# A nanobody against an ABM domain, replacement by replacement

Let us begin with a threonine. It sat on a helix of our target, an ABM domain-containing protein from Actinomycetota, with valine, isoleucine and tryptophan side chains from a nanobody gathered around it. Back along that helix lay alanines, a leucine and several acidic residues, while a neighboring helix offered a proline, a histidine and arginines.

Here is the target: MFALLVRFSVRAGHEDAFDTLVAETLAAITTGEPDTIVYASHTQAGEPSVRVFYECYRNHDAFQAHEAAPHTRRFLAERAQHLASPPQVLTLTPVAGAIDGRPLRGDGAAR

And here is the starting nanobody: QVQLQESGGGLVQPGGSLRLSCAASGFSDRNAVLSWVRQAPGEGREWVSFIIPGDDKTDYADSVKGRFTIARDNVKNTLYLLMDSLKSDDTAVYYCAKIDIENYRIAAIYWGQGTQVTVSS

Computed backbone of the complex, before any changes:
């Protein structure tokens, strides 16, 4: 599995527009990306203009497919007008997890 | 409850055209993304096209740009996929989906049963 943590600083007053763009992108992800395991936007307490994404892909090929998708390219192009600064990105290797009471499949057996 | 039903699939020669229809009870203009997705034998799902709520902006996978057109008819509560210049690579089961968005979240996803498109060489 391959994962990201992304912190966005959204321009003040642009939060609704950014969240709308994300929801439209999520609609395409949920219907067209079966190997995108998690794609989640969060607010950060005390930081109304911050959004934190957690993204988890079955493997690096799944991440590359997500990055090449037209809805992702649209998101990458359109988000810039809503951001106060470049996003901060942490690349992650999942070690263990659970979702909806079920274990996430670890990368321990993957090749 | 919203139910979706695709039709219009079939067997067609390369270079041919088809129009897929997705009939829905309860289509809404508000805050719904309408989408076409396809799955070829032995492959994962591939996103094809969507219509975004509000401005009715459309987008397409690179593999179908310039050949496919997504459209909706709110009077008939029908979503269309107009497919031109069909290639053997377009052979798949085609599904429509309606994705309701509320408060910036996905509130519901409705899928059709699928319609087969076969492009014979």
């Amino acid at each position: 599995m391959f994962a990201l943590l992304v912190r966005f600083s959204v321009r003040a007053g642009h939060e609704d527009a950014f969240d709308t763009l994300v929801a439209e992108t999520l609609a395409a992800i949920t219907t067209g990306e079966p190997d995108t395991i998690v794609y989640a936007s969060h607010t950060q307490a005390g930081e109304p203009s911050v959004r934190v994404f957690y993204e988890c892909y079955r493997n690096h090929d799944a991440f590359q497919a997500h990055e090449a998708a037209p809805h992702t390219r649209r998101f990458l192009a359109e988000r810039a007008q809503h951001l106060a600064s470049p996003p901060q990105v942490l690349t992650l290797t999942p070690v263990a997890g659970a979702i909806d009471g079920r274990p996430l499949r670890g990368d321990g057996a993957a090749r | 409850q919203v139910q979706l039903q695709e039709s219009g699939g079939g067997l067609v020669q390369p270079g041919g055209s088809l129009r897929l229809s997705c009939a829905a009870s309860g289509f809404s203009d508000r805050n719904a993304v309408l989408s076409w997705v396809r799955q070829a034998p032995g492959e994962g799902r591939e996103w094809v096209s969507f219509i975004i709520p509000g401005d009715d902006k459309t987008d397409y996978a690179d593999s179908v740009k310039g050949r496919f057109t997504i459209a909706r008819d709110n009077v008939k509560n029908t979503l269309y996929l107009l497919m031109d210049s069909l290639k053997s690579d377009d052979t798949a089961v085609y599904y429509c989906a309606k994705i309701d968005i509320e408060n910036y979240r996905i509130a519901a996803i409705y899928w059709g049963q699928g319609t087969q498109v076969t492009v014979s060489s």

Every structure and binding effect that follows was predicted by computation, and none was measured. Residues are numbered sequentially along each chain, without an antibody numbering scheme. The starting nanobody was our first running best.

## 1. I99Q

The binder with I99Q was predicted to be a far weaker hit than the running best. In the nanobody's CDR3, I99 had rested against the target's A27 and T31. Glutamine brought a polar amide to a surface of methyl groups, a plausible mismatch, though the candidate gave no reliable pose in which to check.

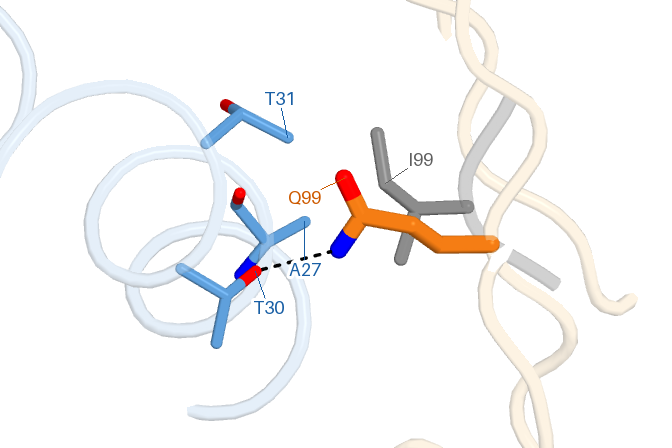
I99Q beside target A27, T30 and T31, with the old side chain gray, the new one orange and the target's residues blue. Only one of the repeated predictions is pictured each time, with dashes for its possible hydrogen bonds; a bond that most other predictions lack is treated as absent in the text.

## 2. I99W

So here was the deal with I99W: it was predicted to bind far worse. Tryptophan kept the position hydrophobic, yet the nanobody could not be placed with confidence. Presumably its rings were too bulky for the space beside target A27 and T31.

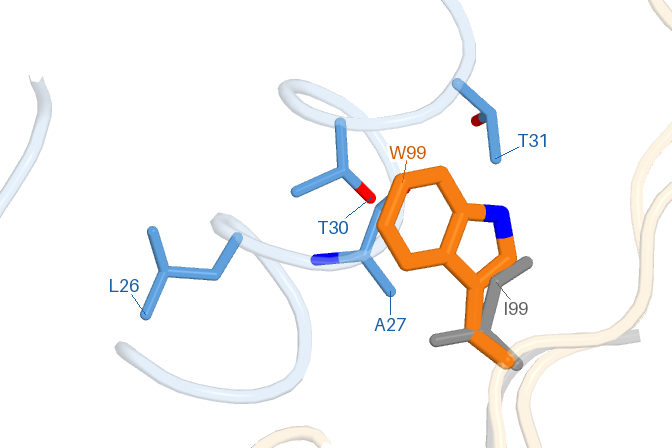
I99W laid onto the earlier design's pose, with target L26, A27, T30 and T31.

## 3. I101F, I106L and I109Q

For I101F, I106L and I109Q against the running best, the computed verdict was far worse. These CDR3 isoleucines had lined one target helix: I101 against its A23, I106 against its L26 and T30, and I109 grazing its T30 and T31. No dependable pose emerged, and the loss could not be assigned to any one replacement.

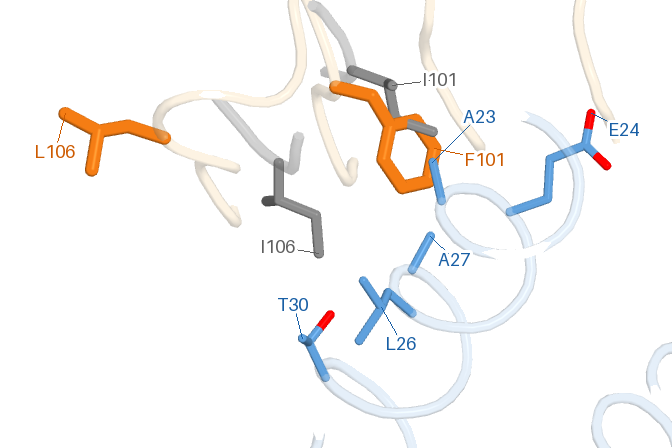
I106L and I101F laid onto the earlier design's pose, with target A23, E24, L26, A27 and T30.

## 4. I99V

In silico, I99V raised affinity by a large margin, and this candidate became the running best. Valine, one carbon shorter than isoleucine, kept target A27 and let go of T31. Elsewhere, the binder's A97 now met target T31, its W47 reached target G32 and its I52 reached target R74, although its F50 left target A28.

Taking glutamine and tryptophan into account, we can infer that this position suited a compact, nonpolar side chain, perhaps because it let the surrounding residues settle against the helix.

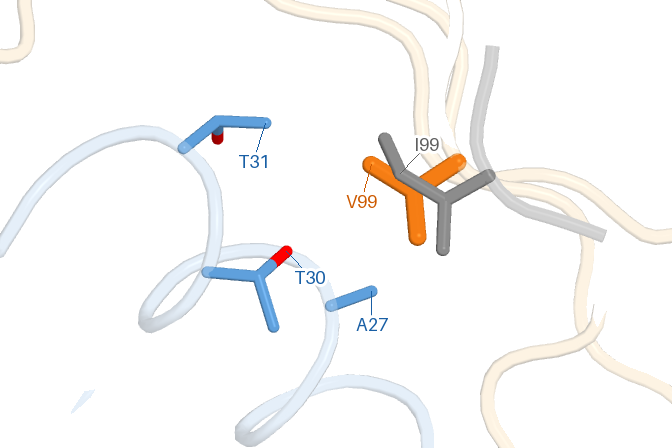
I99V with target A27, T30 and T31.

## 5. S35N

The binder with S35N was a weaker predicted hit than the running best. In CDR1, S35 had only brushed target T31, and asparagine made fuller contact. But the binder's W47 lost target G32, its I52 lost target R74, and its F50 traded target H71 for A28. Binder K57 also came near the like-charged target R74. The larger side chain may have disturbed the surrounding fit, and serine stayed.

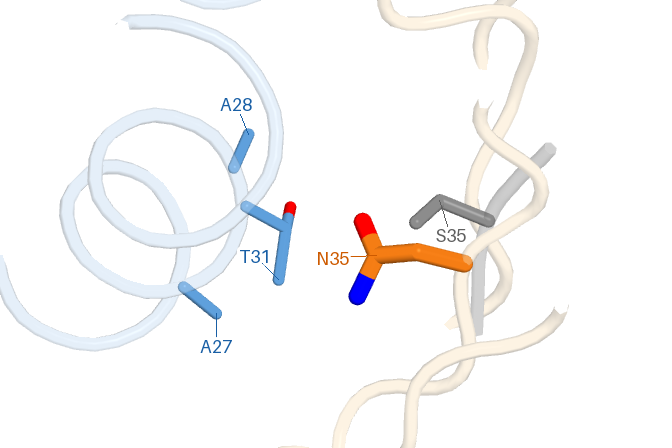
S35N with target A27, A28 and T31.

## 6. G54R

Here was the story with G54R: it was predicted to bind better, and it joined I99V in the running best. This CDR2 glycine had made no lasting contact. Arginine reached across to lie against target T20 and form a salt bridge with target E24. Next door, binder D55 gained a salt bridge to target R74.

There were possible costs, since R54 also approached target R74, and D55 approached target E78. Apparently the new contacts outweighed those like-charge pairings.

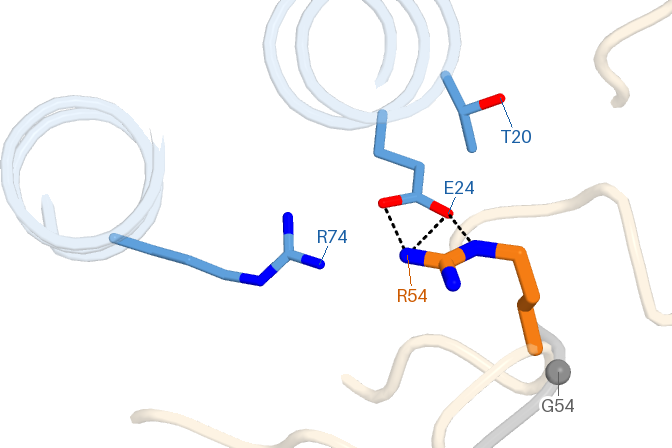
G54R with target T20, E24 and R74.

## 7. Y104M

Set against the running best, Y104M came out worse in the prediction. In CDR3, Y104 had hydrogen-bonded to target D16 while lying against D16, D19 and T20. Methionine still touched both aspartates but lost T20 and the hydrogen bond. That suggested this acidic end of the helix preferred a ring, a hydrogen-bond donor or both.

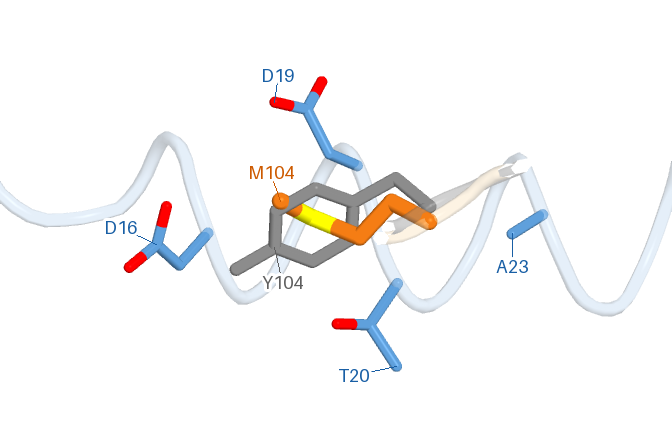
Y104M with target D16, D19, T20 and A23.

## 8. D59Y, A97H and I101H

In silico, D59Y, A97H and I101H together lowered affinity sharply. Binder D59, in CDR2, had leaned on target P70. In CDR3, A97 had met target T31, and I101 had covered target A23, E24 and A27. Each replacement put a ring where a smaller side chain already made contact, so crowding was a reasonable guess, but there was no trustworthy pose to locate the trouble.

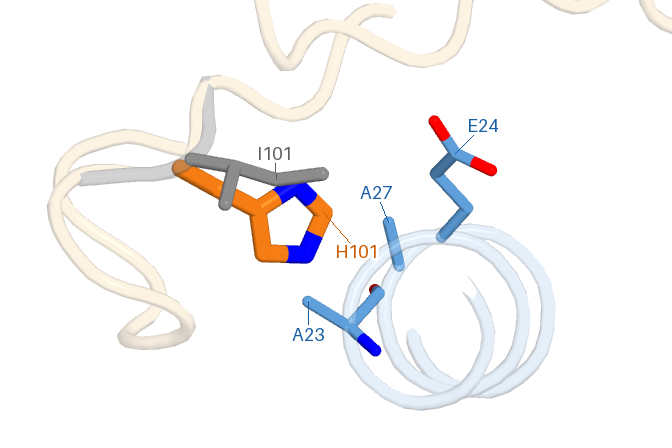
I101H laid onto the earlier design's pose, with target A23, E24 and A27.

## 9. I52N

The binder with I52N was modelled as a weaker hit than the running best. In CDR2, I52 had packed against target E24 and R74, and asparagine exchanged that packing for a hydrogen bond to E24. The binder's R54 also lost target T20, its I109 lost target T30, and its K57 drew near target R74.

Remember that charged side chains have hydrocarbon stems. Covering such a stem may have been worth more here than a hydrogen bond that water could also supply.

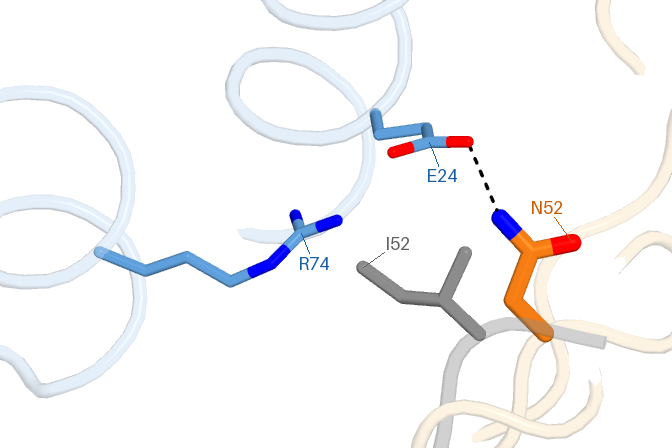
I52N with target E24 and R74.

## 10. I101N, Y104Q and I106W

So what about I101N, Y104Q and I106W? This candidate was expected to bind far worse. The original CDR3 residues had spanned the target helix, with Y104 on its D16, D19 and T20, I101 on its A23, E24 and A27, and I106 on its L26 and A27. Afterward, no convincing pose was found. Lost hydrophobic surface or added bulk could each have contributed.

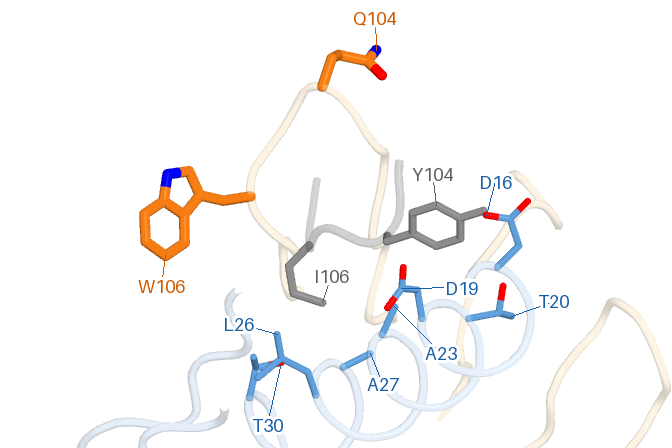
I106W and Y104Q laid onto the earlier design's pose, with target D16, D19, T20, L26 and A27 among the residues drawn.

## 11. Y104H

For Y104H against the running best, the computed verdict was about equal, so tyrosine stayed. Histidine preserved the packing on target D16, D19 and T20 and the hydrogen bond to D16, and it added a bond to T20. Alongside the methionine result, this suggested that either hydrogen-bonding ring would serve. The added bond brought no evident gain.

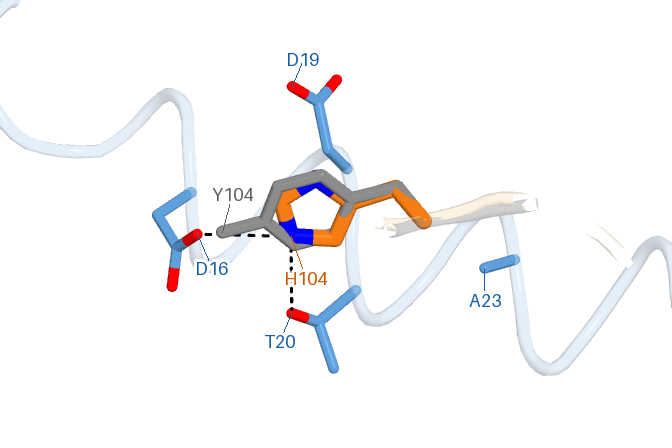
Y104H with target D16, D19, T20 and A23.

## 12. F50D, K57F and I101Y

In silico, F50D, K57F and I101Y lowered affinity. In CDR2, F50 had lain against target P70, H71 and R74, whereas aspartate only skimmed A28 and H71. Binder F57 packed against target R74, which the lysine had hardly reached. In CDR3, Y101 kept target A23 and E24 but lost A27, and binder I52 also slipped off target R74. The lost packing probably outweighed the gain, though the replacements' separate effects remained unknown.

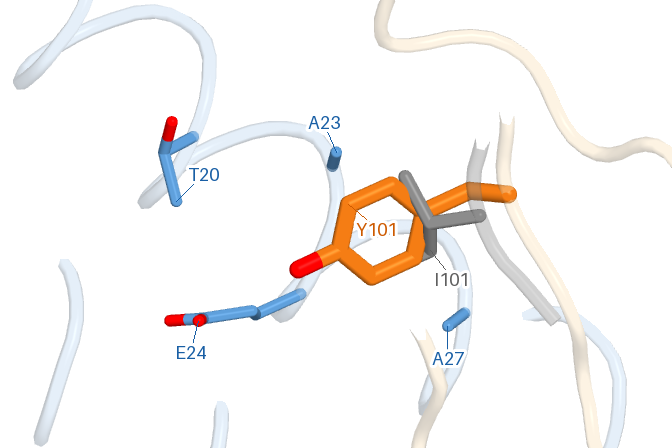
I101Y with target T20, A23, E24 and A27.

## 13. D55N, K57H and Y104H

The binder with D55N, K57H and Y104H was a stronger predicted hit, and all three replacements entered the running best. In CDR2, N55 gave up the salt bridge to target R74 but also shed the like-charge pairing with target E78. Binder H57 settled against R74, which lysine had merely grazed, while binder I52 left it. In CDR3, H104 again hydrogen-bonded to target D16 and T20.

Since Y104H alone had changed little, the CDR2 pair was the likelier source of the gain, though it was never tested by itself. Largely neutral side chains may have suited this patch of mixed charge.

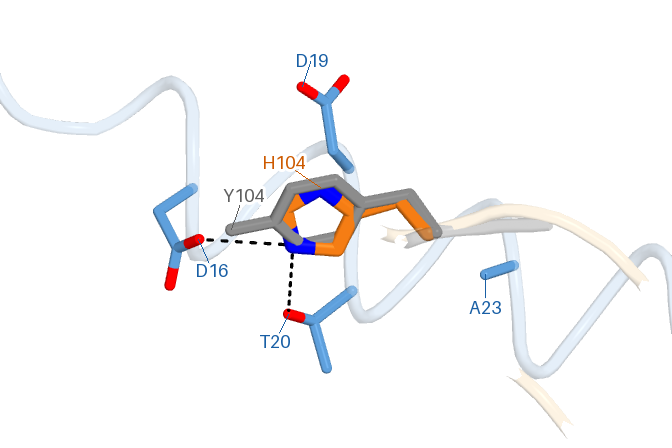
Y104H in this combination, with target D16, D19, T20 and A23.

## 14. I109D

Here was the deal with I109D: it was predicted to bind far worse. In CDR3, I109 had rested on target T30, and aspartate found no stable partner. The pose shifted, and the binder's V37 and A97 both lost target T31. A charge that is costly to strip of water had replaced a hydrophobic contact, which may explain why the damage spread.

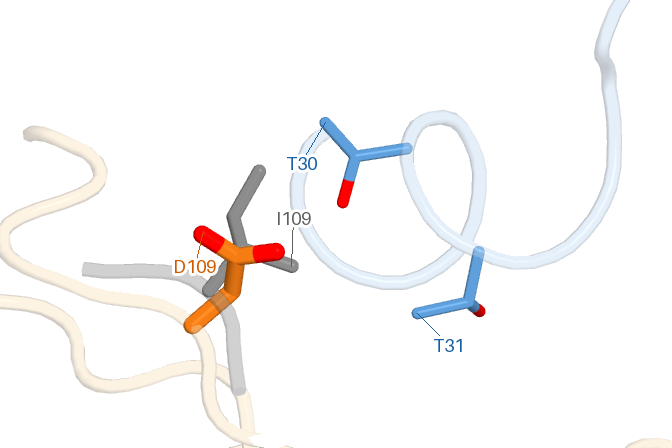
I109D with target T30 and T31.

## 15. S35T, I52K and H57D

Compared with the running best, S35T, I52K and H57D were computed to be far worse. Binder T35, like serine, scarcely reached target T31. Binder K52 kept the packing on target E24 and added a salt bridge to it, while binder D57 swapped packing on target R74 for a salt bridge.

However, K52 also sat near the positive R74, the binder's R54 lost both target T20 and its own bridge to E24, and its F50 lost target H71. Perhaps the lysine competed with R54 for the same glutamate, although no replacement was isolated.

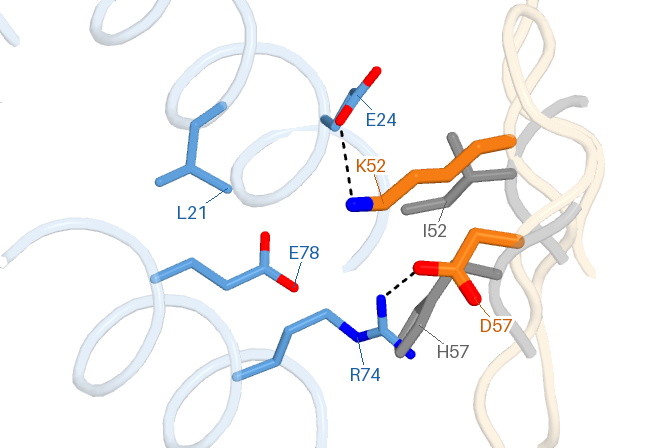
I52K and H57D with target L21, E24, R74 and E78.

## 16. F50L

In silico, F50L left affinity about where it was, and the running best kept phenylalanine. That CDR2 ring had packed against target H71, whereas leucine made only glancing contact with A28 and H71. Binder I101 also lost target A27. The contacts did not explain why these losses cost so little.

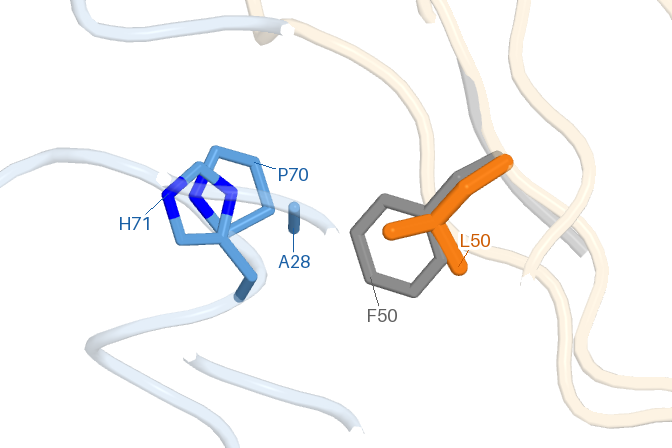
F50L with target A28, P70 and H71.

## What this target wanted

The best design overall was candidate 13, which carried G54R, D55N, K57H, I99V and Y104H. It had a confidently modelled interface and was predicted to bind far better than the start.

Here is its sequence: QVQLQESGGGLVQPGGSLRLSCAASGFSDRNAVLSWVRQAPGEGREWVSFIIPRNDHTDYADSVKGRFTIARDNVKNTLYLLMDSLKSDDTAVYYCAKVDIENHRIAAIYWGQGTQVTVSS

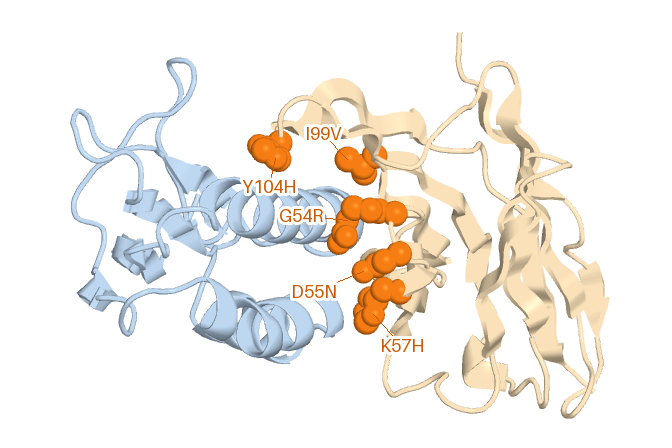
The whole final complex, with the target pale blue, the binder pale orange and the side chains that differ from the start as orange spheres.

So what should we take away? The predictions favored closely fitted, nonpolar side chains along the target helix from A23 to T31. The binder supplied A97, V99, I101, I106 and I109 from CDR3, V33 from CDR1, and V37 and W111 from the framework. The clearest evidence was for a small valine at 99 and for keeping isoleucine at 109. Toward target D16 and T20, they favored a hydrogen-bonding ring at binder position 104, either tyrosine or histidine.

In CDR2, they favored hydrophobic I52 and positive R54 against target E24, with N55 and H57, in combination, near target R74. Binder W47 and D59 covered target P70, and binder D62 paired with target R73, though none was varied alone. Binder position 50 accepted phenylalanine or leucine.

As for what to avoid in the binder, the predictions went against bulk or polarity at 99, a negative charge at 109, asparagine at 35 or 52, and methionine at 104. Nor did they reward the candidates that gained a polar bond at position 52 while disturbing the contacts R54 already made.